# A two-helix minibinder against a DUF4440 protein

A tryptophan offers its broad indole ring on the sheet of a DUF4440 domain-containing protein from Adineta steineri. Around it lie tyrosines, aliphatic side chains and charged residues, and across them rests a 70-residue minibinder.

Target sequence: MTSSLSSSELCAALPSTYETDKALLRSHPKPMEMTDDQAKAIVEAGNRIYLRQQYSRKFDEQFDECFTEDFRIYPETQEEPWIGRKKMREVAQSEYGDGTHYMTSIKVLEVHRAGDYLMEWSSYEENDSSRGYFAVLWRFDNGQWRRMRDICN

Starting binder: DDEDEEEEDEAKKRIFRLLINMLRADLEAIDDDDDDDDDDDDDEEREERRAEYEAELALLEEAMSDIMKR

All structures and outcomes here come from computed predictions of the interface, not from measurements. Each candidate is made from the running best, initially the starting binder, and replaces it only by improving on it. Substitutions are always in the binder, and their contact partners are in the target.

## The two helices across the sheet

What happens when p.Ile15Val in the first helix joins p.Glu56Gly in the second?

Prediction: The candidate is a poorer predicted binder. Ile15 had rested against Trp121, Tyr133, Ile151 and Asn153, while Glu56 touched Tyr117 and Met148 and paired with Arg149. Both side chains shrink, and glycine can loosen a helix, but the new pose is too uncertain to show which matters.

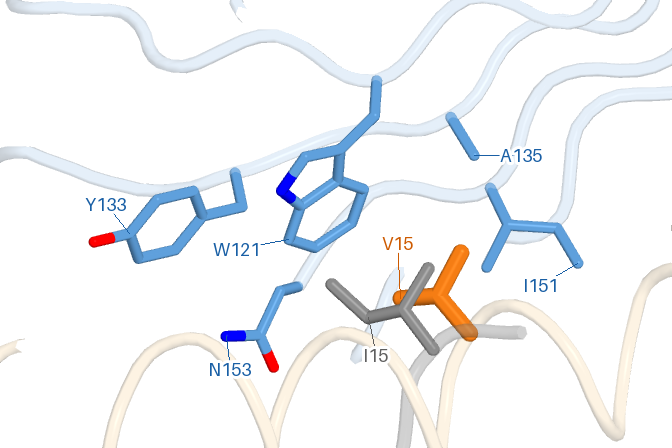
The p.Ile15Val substitution with Trp121, Tyr133 and Ile151, showing the old side chain in gray, the new in orange and target residues in blue. Throughout, dashed lines are the polar contacts of just the one model drawn; the text goes by what most predictions agree on, which may be fewer bonds.

What does p.Ile67Ala do, late in the second helix?

Prediction: The modelled interaction is essentially unchanged. Neither side chain keeps a lasting contact with the target, so there is apparently little to lose.

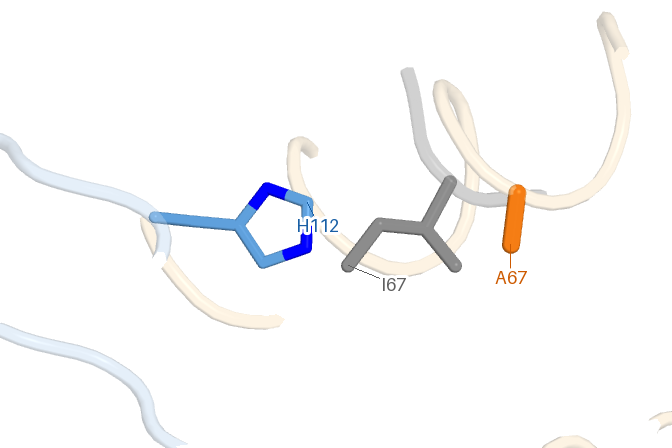
The p.Ile67Ala substitution with target His112.

How do p.Leu18Arg and p.Met22His fare, one turn apart in the first helix?

Prediction: This is a better predicted binder, and it becomes the running best. Arg18 keeps leucine's contacts with Glu76 and Ile151 and adds hydrogen bonds to the backbone of Tyr74 and Cys152. His22 lies against Tyr74, as methionine did. Arginine's long stem and polar tip plausibly suit this mixed surface, although neither substitution is tested alone.

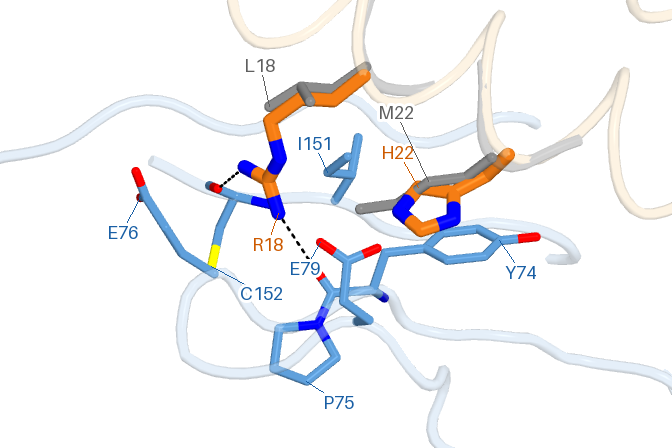
The p.Leu18Arg and p.Met22His substitutions with Tyr74, Glu76, Ile151 and Cys152.

What follows from removing a charge with p.Glu56Gln?

Prediction: The modelled interaction gets stronger, making this the running best. Gln56 gives up the salt bridge to Arg149, stays against Tyr117, Leu137 and Met148, and gains a hydrogen bond to Tyr117. A neutral amide may sit more comfortably than a carboxylate among these largely nonpolar neighbours.

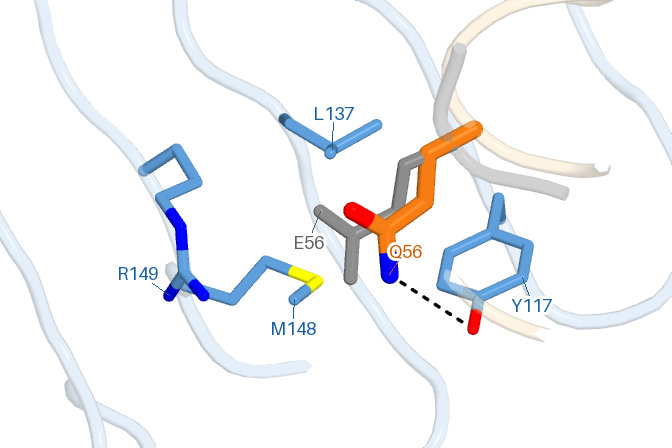
The p.Glu56Gln substitution with Tyr117, Leu137, Met148 and Arg149.

## Around Tyr74, Tyr117 and their neighbours

What is the effect of the adjacent substitutions p.Arg18Gln and p.Leu19Tyr?

Prediction: The result is a much poorer predicted binder. The shorter Gln18 loses the backbone hydrogen bonds and only grazes the target. Tyr19 keeps leucine's contacts with Tyr74, Met119 and Ile151 and also reaches Arg149, but binder Phe16 leaves Met119. Lost hydrogen bonds, crowding by the ring, or both could be responsible.

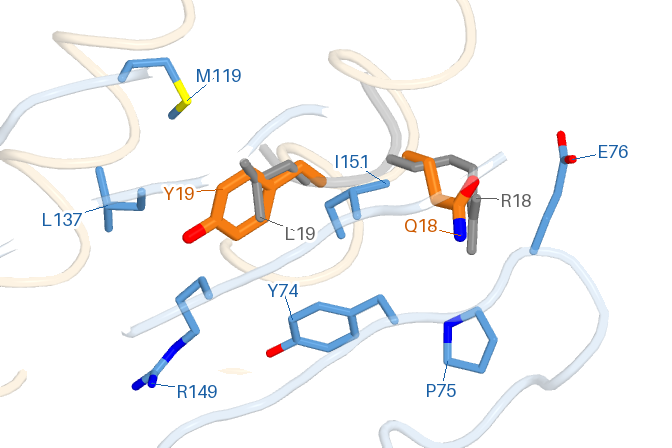
The p.Leu19Tyr and p.Arg18Gln substitutions with Tyr74, Glu76, Met119 and Ile151.

How does the interface respond to p.His22Val?

Prediction: Predicted binding holds level. Val22 leans on Tyr74 as histidine did and also touches Arg149. The imidazole seems dispensable, which points indirectly to Arg18 as the source of the earlier paired gain.

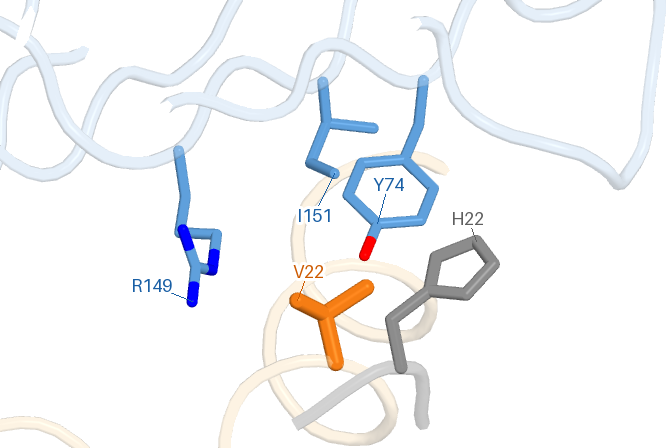
The p.His22Val substitution with Tyr74, Arg149 and Ile151.

What about p.Arg18Lys with p.Leu59Gly, one in each helix?

Prediction: The modelled interaction gets far weaker. Lys18 keeps the positive charge but loses the backbone hydrogen bonds and the Glu76 contact, retaining only Ile151. Leu59 had spread over His112, Arg113, Ala114, Tyr117, Leu118 and Met119, whereas glycine merely brushes Ala114 and may destabilize the helix. The blame cannot be divided.

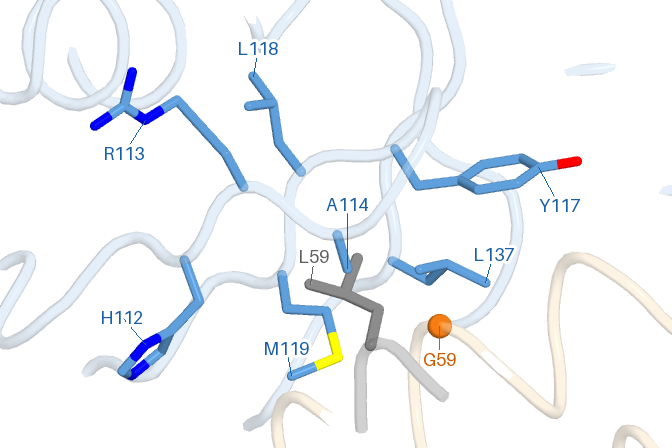
The p.Leu59Gly substitution with His112, Ala114, Tyr117 and Met119.

Where does p.Ala11Pro, early in the first helix, leave the design?

Prediction: It yields a poorer predicted binder. Pro11 still touches Tyr133, but binder Glu8 loses its hydrogen bond and packing with Trp121. Proline lacks the backbone NH that a helix uses, so local distortion is a likely cause.

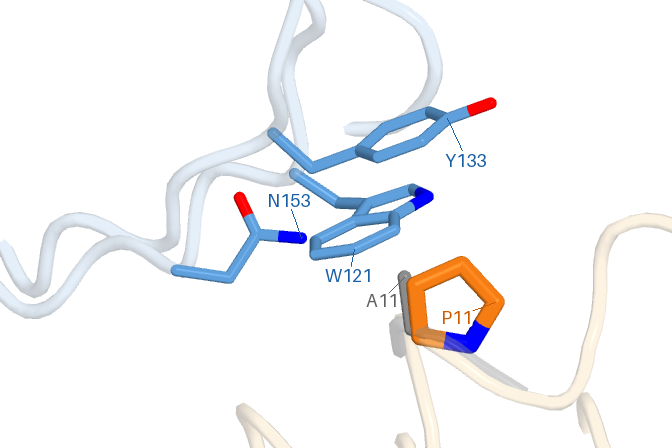
The p.Ala11Pro substitution with Trp121, Tyr133 and Asn153.

What comes of exchanging nonpolar side chains in the first helix with p.Leu23Met?

Prediction: The modelled interaction weakens sharply. Leucine only skimmed Arg149, while methionine settles against both Arg149 and Leu137. However, binder Arg18 loses its hydrogen bond to Tyr74 and its contact with Glu76. The longer side chain may nudge the helix out of place, trading a local gain for a loss elsewhere.

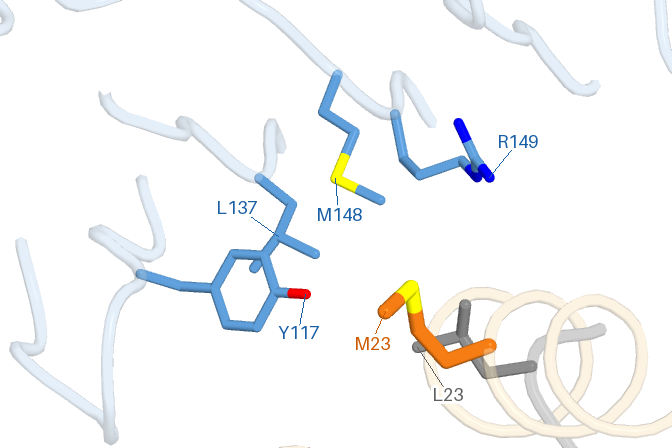
The p.Leu23Met substitution with Tyr117, Leu137, Met148 and Arg149.

## The Trp121 patch and the nearby strands

How does a candidate with p.Lys12Met and p.Ala63Val compare?

Prediction: It is a better predicted binder and takes over as the running best. Met12 gives up lysine's salt bridge to Glu110 but packs against both Glu110 and Trp121, and binder Arg70 now pairs with Glu110. Val63, in the second helix, meets His112 as alanine did. Added nonpolar surface may help at either position, and neither earns the credit alone.

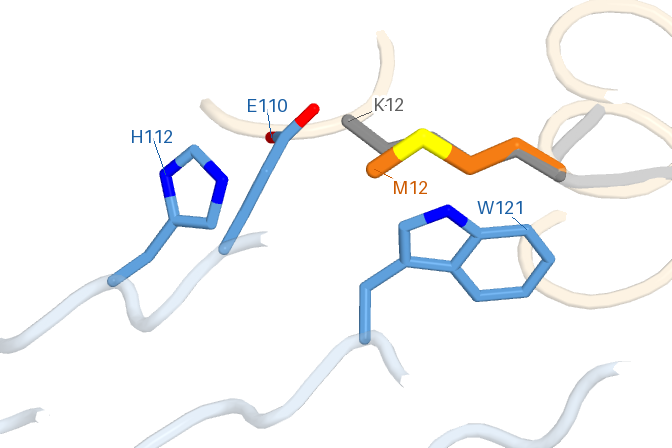
The p.Lys12Met substitution with Glu110, His112 and Trp121.

What results from combining p.Glu8Ile and p.Leu59Ala?

Prediction: The candidate is on a par with the running best. Ile8 stays against Trp121 and Tyr133, shedding both the hydrogen bond to Trp121 and the like-charge encounter with Glu110. Ala59 keeps Ala114 and trades His112 and Met119 for Tyr117. Each substitution could be neutral, or they could offset one another.

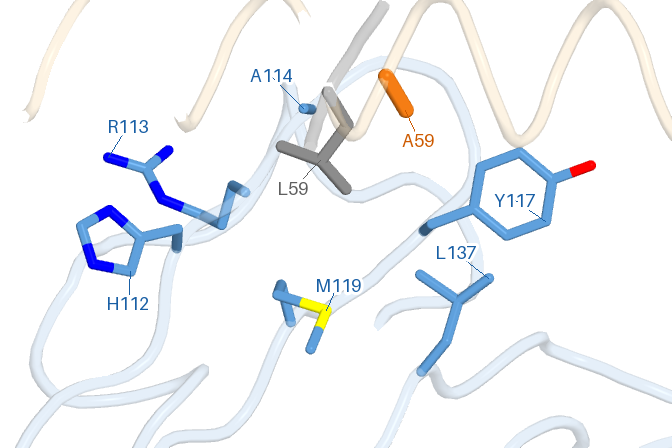
The p.Leu59Ala substitution with His112, Ala114, Tyr117 and Met119.

What does introducing an acid through p.Met12Asp do?

Prediction: It makes a far poorer predicted binder. Asp12 touches Trp121 and even hydrogen bonds to it, but puts a negative charge beside Glu110, where methionine had packed. Repulsion and lost nonpolar surface probably outweigh the new bond.

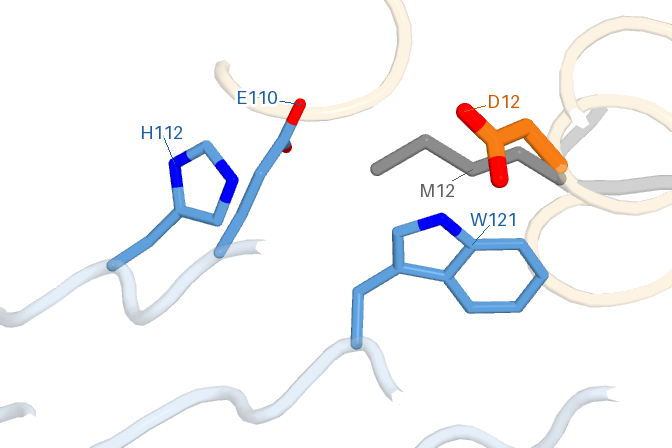
The p.Met12Asp substitution with Glu110, His112 and Trp121.

How do p.Ala11Leu and p.Ile15Thr behave together?

Prediction: The modelled interaction gets weaker. Leu11 extends from Tyr133 to Trp121 and Asn153. Thr15 keeps Trp121, touches Ile151 and hydrogen bonds to Asn153, but loses isoleucine's contacts with Tyr133 and Cys152. Binder Arg18 also lets go of Tyr74 and Glu76. A small polar residue may fill this aromatic patch poorly, though leucine could contribute.

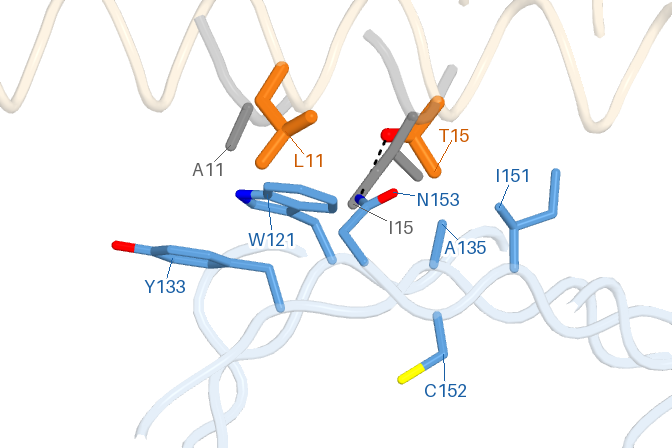
The p.Ile15Thr and p.Ala11Leu substitutions with Trp121, Tyr133, Ile151 and Asn153.

And what of p.Ala11Leu by itself?

Prediction: There is no appreciable change in predicted binding. Leu11 keeps Tyr133 and adds Asn153, while binder Ile15 slips off Tyr133 and Cys152. Since leucine is tolerated alone, threonine is the likelier cause of the previous decline.

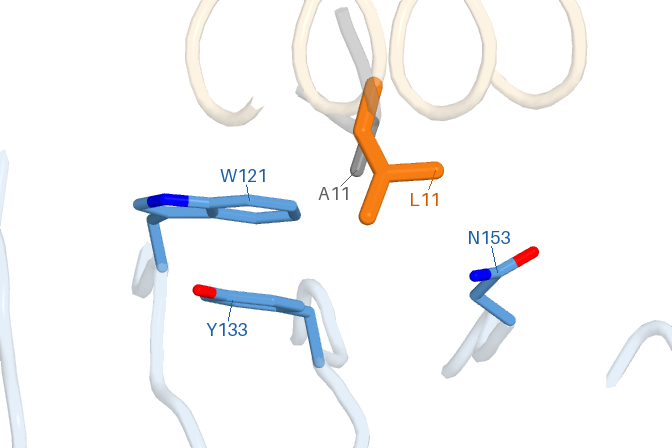
The p.Ala11Leu substitution with Trp121, Tyr133 and Asn153.

What does p.Leu59Ala do alone?

Prediction: The modelled interaction stays about as strong. Alanine again exchanges His112 and Met119 for Tyr117 while keeping Ala114. Leucine's bulk therefore looks unnecessary, so the earlier drop with p.Arg18Lys and p.Leu59Gly probably reflects losing arginine, introducing glycine, or both.

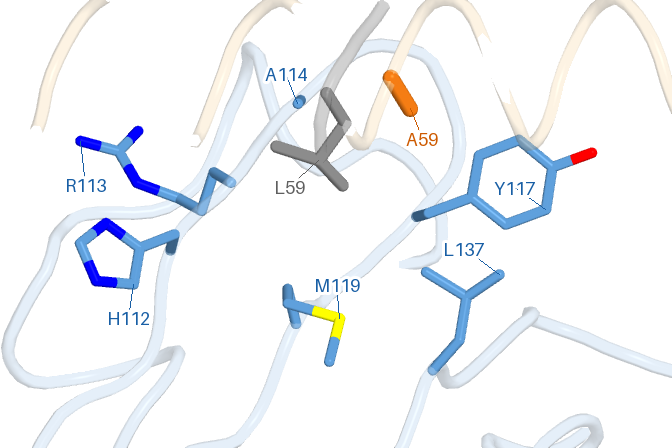
The p.Leu59Ala substitution with His112, Arg113, Ala114 and Tyr117.

How does pairing p.Glu8Ile with p.Ala11Leu turn out?

Prediction: The candidate is neither a better nor a poorer predicted binder. Ile8 leaves Trp121 but holds Tyr133, and Leu11 touches Tyr133 and Asn153. Binder Ile15 again loses Tyr133 and Cys152, so the extra bulk seems only to redistribute the packing.

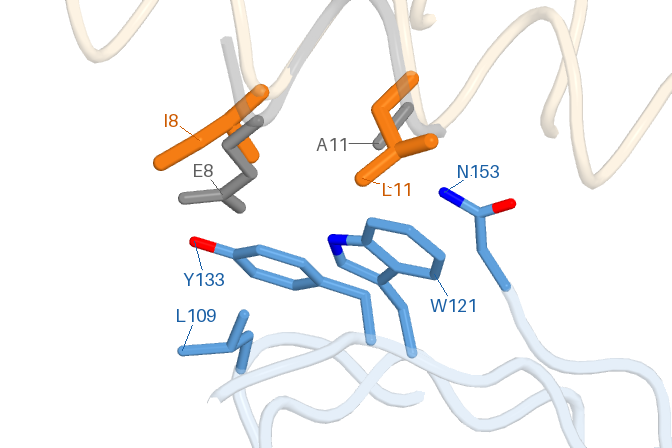
The p.Glu8Ile and p.Ala11Leu substitutions with Trp121, Tyr133 and Asn153.

What happens with p.Glu3Leu and p.Glu8Ile, near the binder's amino terminus?

Prediction: Predicted binding is much the same. Position 3 has no persistent target contact with either side chain, which presumably leaves leucine nothing to bury. Ile8 lies against Trp121 and Tyr133, as glutamate did, without its hydrogen bond.

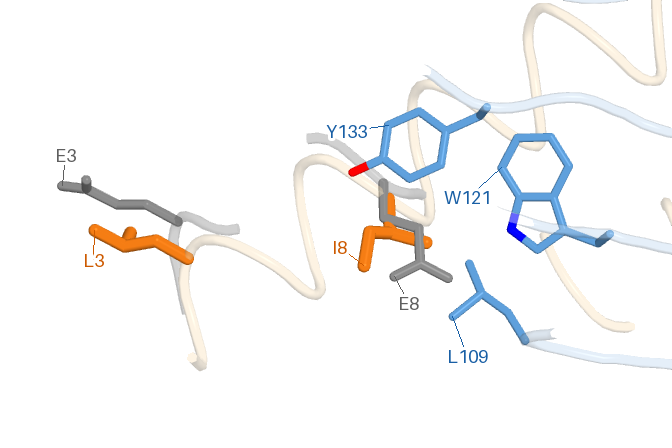
The p.Glu8Ile and p.Glu3Leu substitutions with Leu109, Trp121 and Tyr133.

What is the outcome of p.Ile15Thr with p.Leu60Met in the second helix?

Prediction: This candidate is a poorer predicted binder. Thr15 again gains a hydrogen bond to Asn153 while losing Tyr133 and Cys152. Met60 reaches beyond Met119 to Tyr117 and Leu137, and the binder shifts on the target. The result fits a preference for isoleucine at position 15, although methionine's part is unresolved.

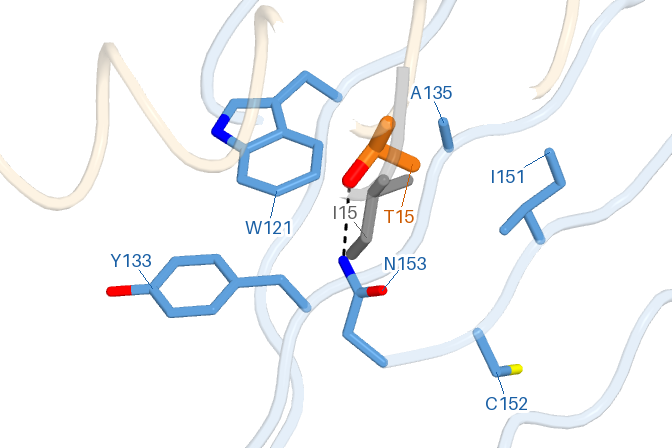
The p.Ile15Thr substitution with Trp121, Tyr133, Ala135, Ile151 and Asn153.

How does p.Glu8Ile fare on its own?

Prediction: The modelled interaction is effectively unaltered. Isoleucine preserves the packing with Trp121 and Tyr133, and binder Ala11 now touches Trp121 too. Relief from the repulsion with Glu110 may balance the lost hydrogen bond, or both may matter little.

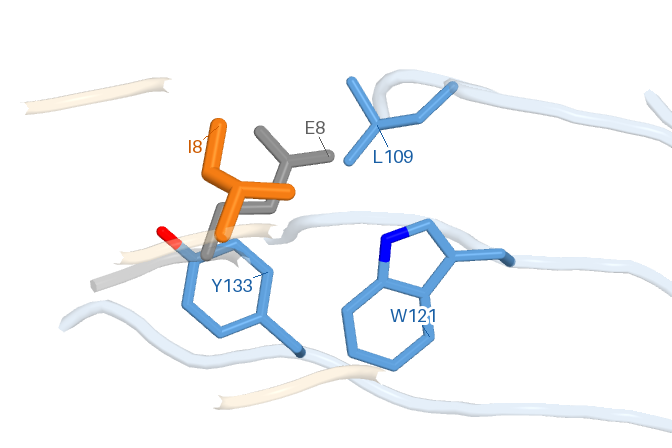
The p.Glu8Ile substitution with Leu109, Trp121 and Tyr133.

## The whole interface

The best design overall carries p.Lys12Met, p.Leu18Arg, p.Met22His, p.Glu56Gln and p.Ala63Val. It is a far better predicted binder than the starting design, and its interface is modelled with confidence.

Final binder: DDEDEEEEDEAMKRIFRRLINHLRADLEAIDDDDDDDDDDDDDEEREERRAEYEAQLALLEEVMSDIMKR

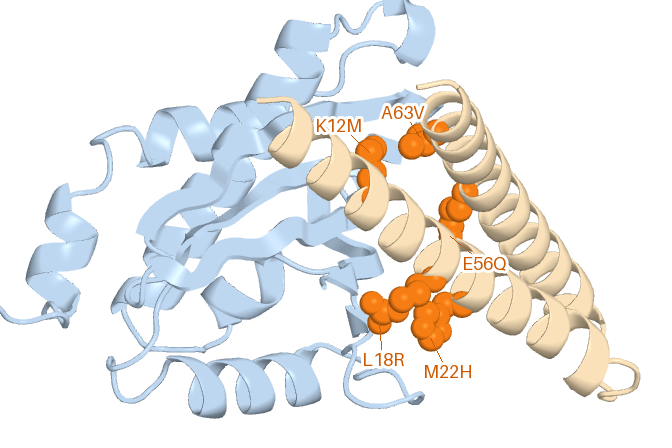
The final complex, with the target in pale blue, the binder in pale orange and side chains that differ from the start as orange spheres.

The predictions favor nonpolar cover for the target's Trp121 and its neighbours, supplied by binder Met12, Ile15, Phe16 and Leu19. They also favor Arg18, which reaches the target backbone at Tyr74 and Cys152. The cases for Met12, Ile15, Arg18 and Leu19 rest partly or wholly on paired substitutions, and Phe16 is never varied. In the second helix, neutral Gln56 beside target Tyr117 is preferred to glutamate, while Leu60 and Val63 cover target Met119 and His112. Binder Asp26, Glu52 and Arg70 add salt bridges to target Arg72, Arg139 and Glu110, respectively, though their worth is untested.

Binder positions 3, 8, 22, 59 and 67 leave some freedom, and position 11 accepts alanine or leucine. The predictions disfavor aspartate at 12, proline at 11 and methionine at 23. With less certainty, they argue against smaller residues at 15, glutamine or lysine at 18, and glycine in the second helix. Above all, they favor preserving the fit of the first helix over collecting extra contacts.